# Shaping a minibinder for a Gilvibacter TonB-dependent receptor

Our target is a TonB-dependent receptor from Gilvibacter.

Target sequence: MLSLFANPVFAQARTVSGVVSSTDGPLEGATVILKGSLDYVITDEDGKFEFPRELNKDDVLLITALGLEDAEVVIEADTNFISPILADDPVVIIAALRTEPSKKSQQPEQQ

Starting binder: NEEEEAEVRFLKRMANHFINQFERRKKKDKDPERIERYKERAIKHMERFASWFENERLQDVIDEFRRRLDEASQ

A model of the two together, with the target as the first chain:
């Protein structure tokens, strides 16, 4: 007989909710997905979500939206609410930093 | 099997979601370079989700998704 006492406080599952934002405020239509699973939710018009199952410590939520950088949130033992902010797509930022890996090293090798 | 069917259904739902996001972005942003970037990101997400599972049928979902994105970007 499997005992319910095997679910102590340090390992208990938690319902997680939150608000996903961009730098422009709450973000509707973002995908919040439990990494490696089929479980996900899409944020509502206020950027809000409630994840459709309980999560455990060390579960990883992946948050995505087109045009914005992904976020990953590692669930802690006491996590019940998260407020991730997705930044603009870093591809433009990488080009502006001029750190492209080039065999000729046009930028860093000139020094 | 039932797990593989659920995985296919999941990825098809994600594909529909990304198509809807793409259509909304395309209506607001006509820059061809940005549109192409949205396509690349959507495909990368689909590939990442599919990589979580050992299911050969998921590639068919991704291939159909690529076709849908190409048609939507015209």

Every structure and binding change we discuss is a computed prediction, with nothing measured in the lab.

## Around target L38 and L66

Round one mutates the binder from E to Y at position 7, and the variant is predicted to bind far less strongly than the parent sequence, our best design at any given moment. Both side chains rest against target L38 from helix 1, while binder R41 loses its salt bridge to target D70. The local contacts don't explain the drop.

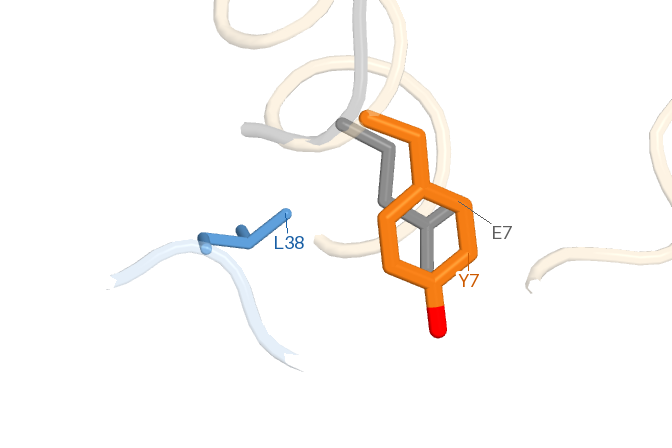
E to Y at position 7 beside target L38, with the old side chain gray, the new one orange and target residues blue. These views use one predicted model apiece and draw its polar contacts as dashes; the text goes by what most predictions agree on, which may be fewer bonds.

Round two combines K to A at position 12, A to I at 42, H to R at 45 and R to I at 48. We expect this to leave the binder holding much less tightly. On helix 2, R45 gains hydrogen bonds to the target backbone, but I42 only grazes target L66, and uncharged I48 gives up the salt bridges to target D70 and E72. Those losses may outweigh the gains.

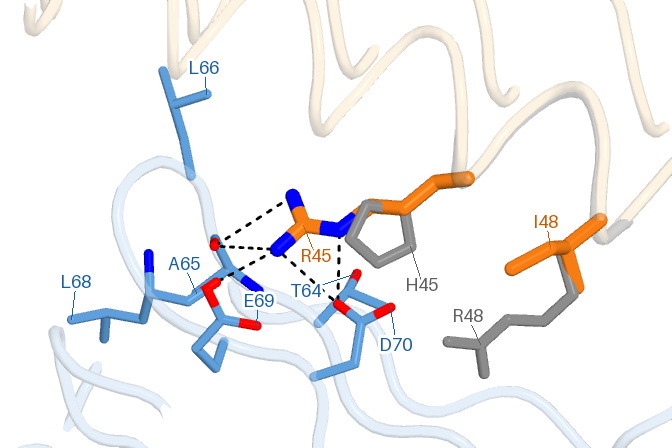
H to R at position 45 and R to I at 48 near target T64 and D70, with the old binder overlaid on the new pose.

In round three, with A to S at position 42, the modelled association is far weaker. Alanine sits against target L66, whereas serine hardly reaches it, and binder F18 and R25 lose their contacts there too. A polar hydroxyl plausibly makes a poor neighbor for leucine.

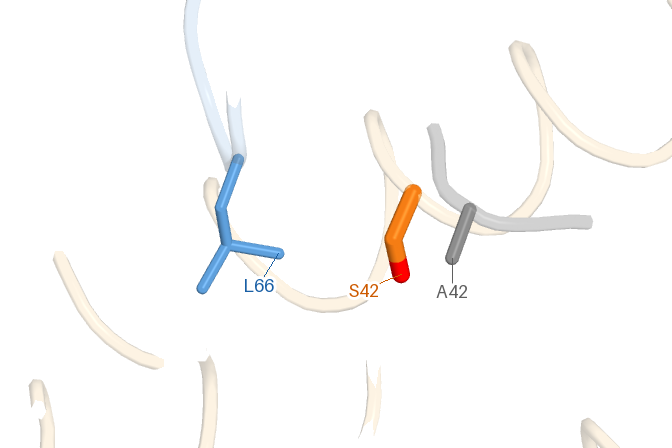
A to S at position 42, beside target L66.

Round four introduces M to F at position 14, R to K at 25, F to Y at 49 and W to F at 52, and the target is predicted to find this a much looser partner. Binder Y49 adds hydrogen bonds to target T31 and T64, and binder F14 reaches target T31 and I33. However, the smaller ring at 52 leaves target I33, and the lysine drops arginine's hydrogen bond to the backbone of target L66. We can't single out a culprit.

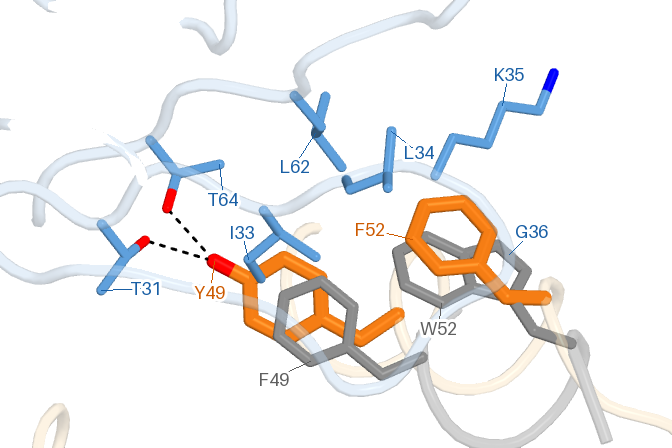
W to F at position 52 and F to Y at 49, among target T31, I33, K35, L62 and T64.

Computed affinity following round five, A to W at position 42, turns out far lower. Tryptophan touches target A65 as well as L66, but binder F18 loses target L66 and binder F10 loses target I33. Its bulk probably unsettles the surrounding fit.

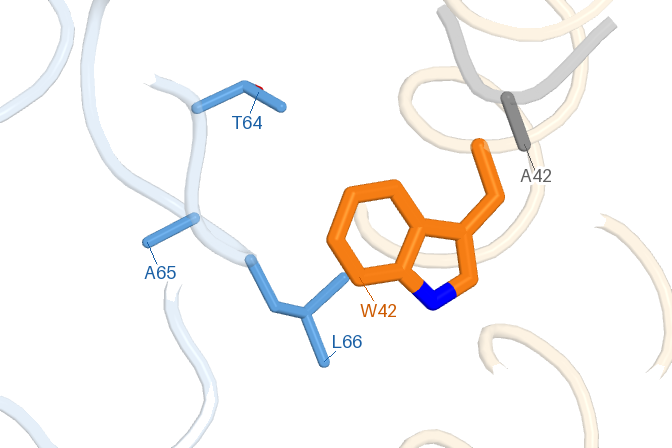
A to W at position 42, with target T64, A65 and L66.

Round six tests F to V at position 10, R to E at 25, R to M at 41 and W to Q at 52; predicted binding is far weaker. In the parent sequence, both aromatic rings cover target I33, and the arginines bond to the target backbone at L66 and L68. The variant can't be placed reliably, so we can only suspect that losing these contacts matters.

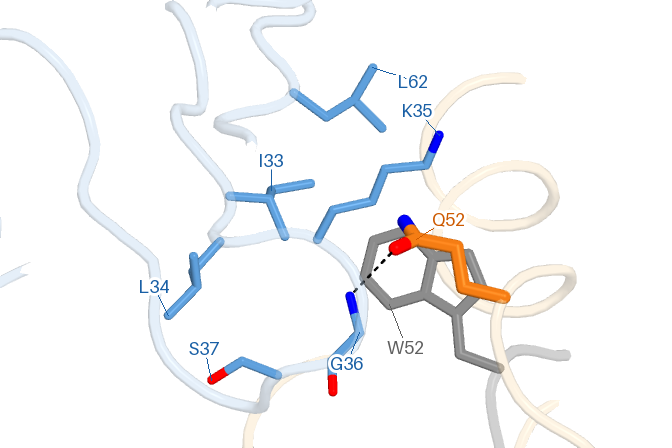
W to Q at position 52, with target I33, K35, G36 and L62.

## From target V92 back to L66

Round seven, still on the starting sequence, makes M to L at position 14, R to Y at 37, F to Y at 49 and S to A at 73. This is expected to leave the binder gripping more tightly. On helix 2, R37 only brushes the target, whereas Y37 lies against target V91 and V92 and hydrogen-bonds to target D89. Tyrosine suits such a patch, offering a ring to the valines and a hydroxyl to the carboxylate.

Binder Y49 keeps target I33 and adds a hydrogen bond to target T64, binder L14 stays against target Y40, and binder A73 has no lasting contact. Position 37 is a tempting explanation, but nothing isolates it. All four mutations enter the parent sequence.

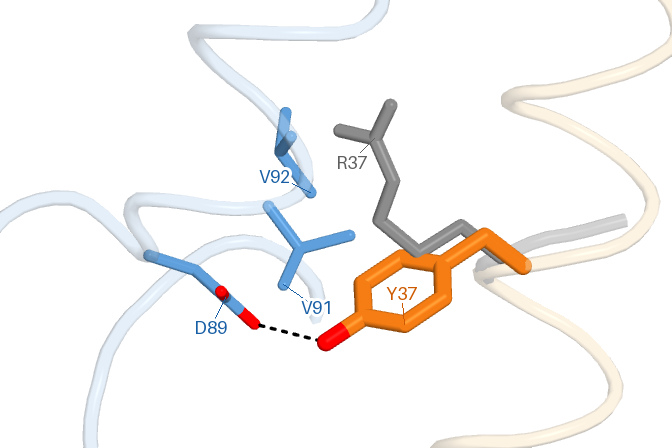
R to Y at position 37 near target D89, V91 and V92, with the old binder overlaid on the new pose.

In round eight, with F to A at position 18, I to L at 19, R to A at 25 and R to K at 48, the modelled association is far weaker than the new parent's. No dependable bound arrangement emerges. Binder F18 and R25 both touch target L66 in the parent, so alanines may leave that leucine poorly covered.

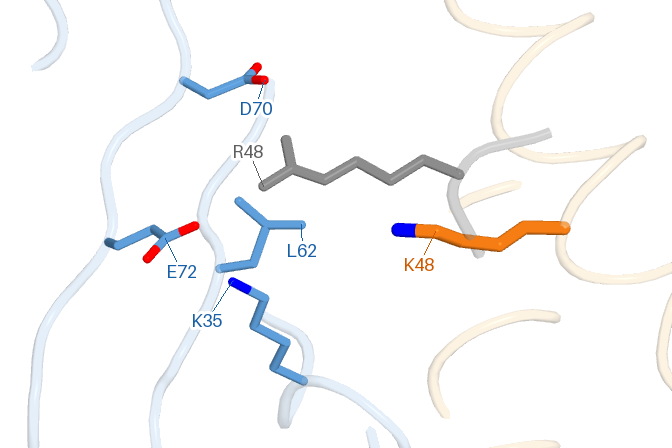
R to K at position 48 near target K35, L62, D70 and E72, with the variant overlaid on the earlier pose.

If we engineer A to F at position 42, in round nine, the target is predicted to find a looser partner. Phenylalanine still touches target L66, but binder F18 loses that contact, and binder Q21 loses its hydrogen bond to the same leucine's backbone. As with tryptophan, crowding seems likely.

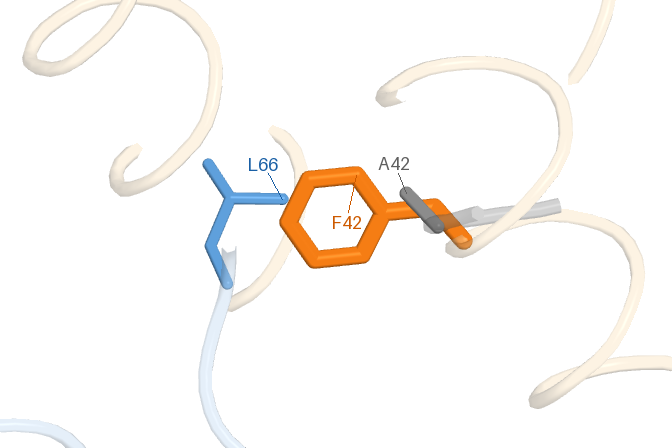
A to F at position 42, beside target L66.

Round ten brings E to Y at position 7, Q to S at 21, Y to F at 37 and R to G at 48, and computed affinity turns out much lower. Binder F37 keeps its packing but has no hydroxyl for target D89. The short serine loses the backbone bonds to target G29 and L66, and glycine abandons target D70 and E72. Polar losses may contribute, though the position 7 mutation was already costly alone.

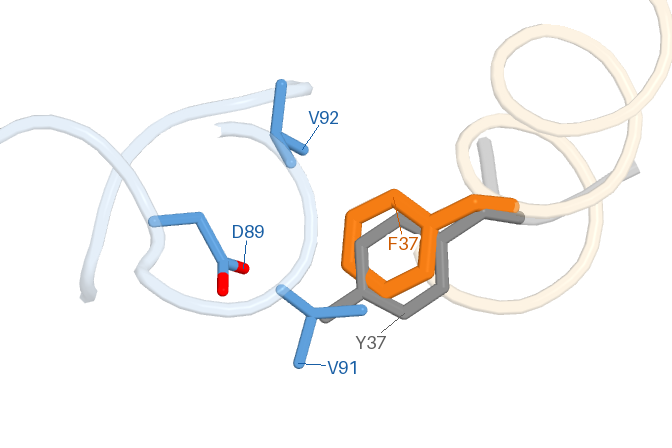
Y to F at position 37, with target D89, V91 and V92.

Round eleven assesses F to L at position 18, and the variant is predicted to bind more strongly than the parent sequence. Either side chain meets target L66 from helix 1, so the contacts offer no clear reason. Perhaps the smaller, helix-friendly leucine fits more comfortably while staying hydrophobic. We carry L18 forward.

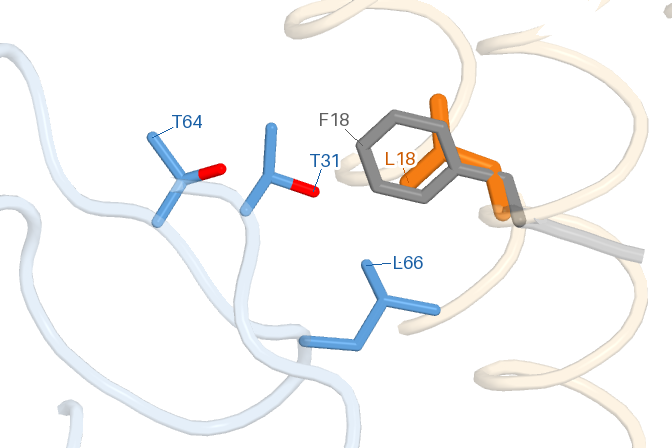
F to L at position 18, with target T31, T64 and L66.

## Target G29 to Y40, and the periphery

Round twelve joins A to L at position 6, Y to L at 37, Y to W at 49 and F to Y at 53. Together, they are expected to loosen the binder's hold. Replacing the tyrosines removes hydrogen bonds to target D89 and T64, and binder L37 merely skims target V91 and A95. A new bond from binder Y53 to the backbone of target S37 apparently doesn't compensate.

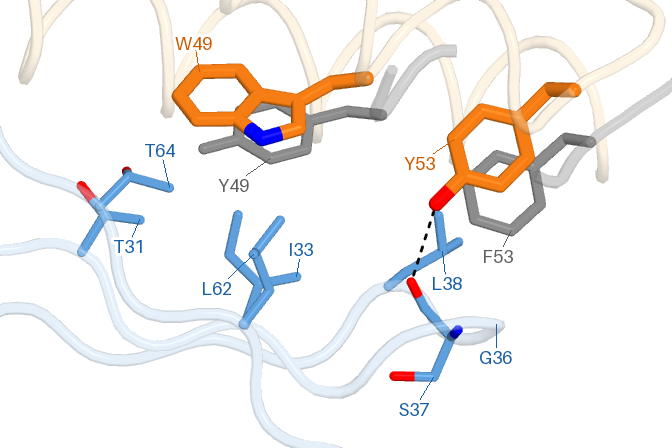
Y to W at position 49 and F to Y at 53, near target I33, S37, L38 and T64.

In round thirteen, with E to D at position 64, modelled binding is about as strong as before. Neither acid makes lasting target contact from helix 3, which probably explains the indifference. We keep glutamate.

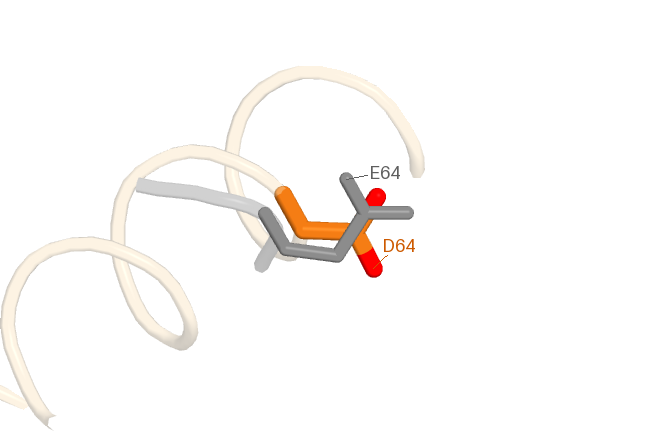
E to D at position 64, with no target residue near enough to draw.

Introduce Q to M at position 21, in round fourteen, and the target is predicted to find an essentially unchanged partner. Methionine touches target G29 but can't reproduce glutamine's backbone bonds to target G29 and L66. Binder H17 picks up a bond to that glycine, possibly compensating. Glutamine stays.

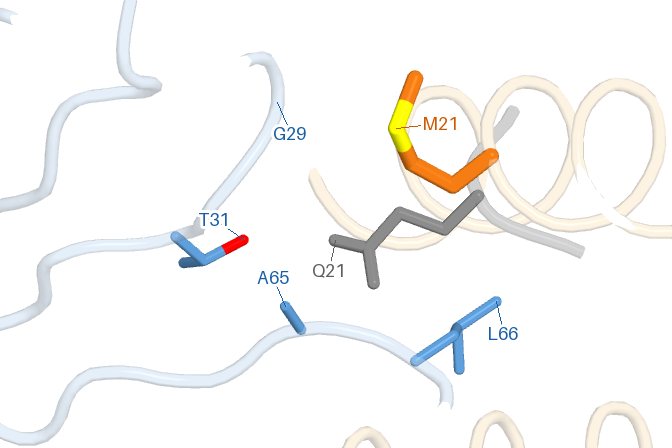
Q to M at position 21, with target G29, T31, A65 and L66.

After round fifteen's F to Y at position 10, R to P at 13, E to P at 33 and Y to I at 49, computed affinity is far lower. Binder Y10 keeps target L38 but loses target I33 and Y40. The salt bridge from position 33 to target R98 disappears, as does the hydrogen bond from 49 to target T64. Both prolines also fall within helices, which they may distort.

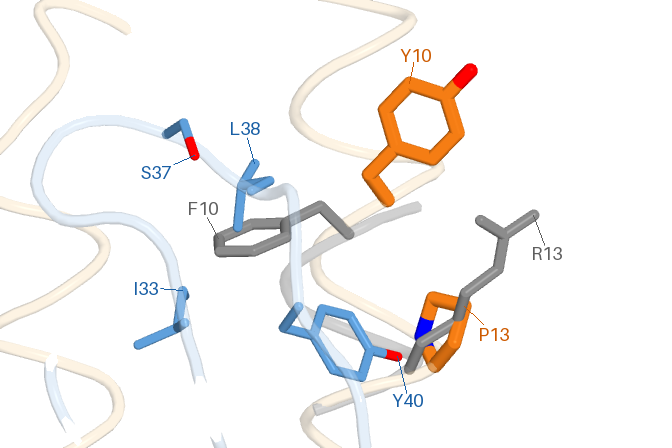
F to Y at position 10 and R to P at 13, near target I33, S37, L38 and Y40.

Round sixteen examines N to E at position 20, and predicted binding roughly matches the parent's. Neither side chain steadily engages the target from helix 1, so the added charge presumably finds no partner. We retain asparagine.

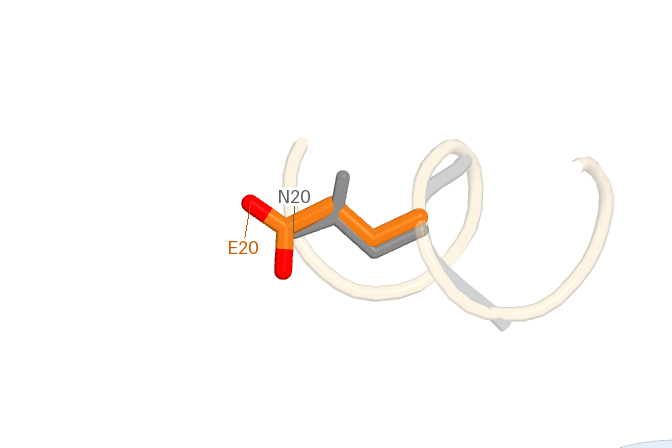
N to E at position 20, with no target residue within drawing range.

Round seventeen, R to N at position 13, is expected to leave binding about as tight. Both residues only graze target Y40, suggesting that this helix 1 charge matters little. The parent sequence stands.

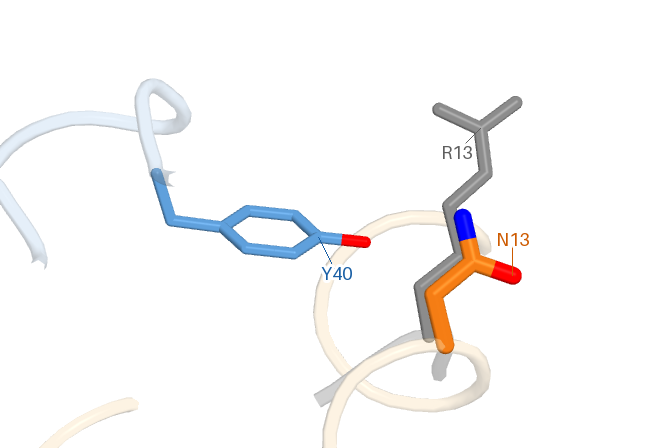
R to N at position 13, beside target Y40.

## The interface as a whole

Our best design combines rounds seven and eleven, carrying L14, L18, Y37, Y49 and A73, and is predicted to bind more strongly than the start.

Final binder: NEEEEAEVRFLKRLANHLINQFERRKKKDKDPERIEYYKERAIKHMERYASWFENERLQDVIDEFRRRLDEAAQ

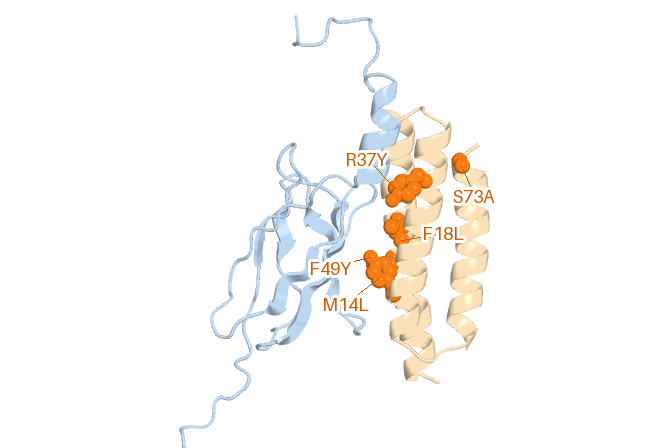
The final complex, with the target pale blue, the binder pale orange and side chains changed from the start as orange spheres.

So what does this target want? Around target L66, the predictions favor modest hydrophobic side chains, alanine at binder position 42 and leucine at 18, with binder Q21 and R25 bonding to the backbone, although methionine is tolerated at 21. Across target I33, L38 and Y40, the favored design keeps a nonpolar cover of binder F10, L14, W52 and F53.

On evidence from combined mutations only, the predictions also favor tyrosine at 37 for target D89, V91 and V92, tyrosine at 49 for target I33 and T64, and arginine at 48 for target D70 and E72.

They discourage serine or large rings at 42, tyrosine at 7 and, less certainly, prolines within the helices. And a new contact alone promises little: we have to check what the neighbors give up.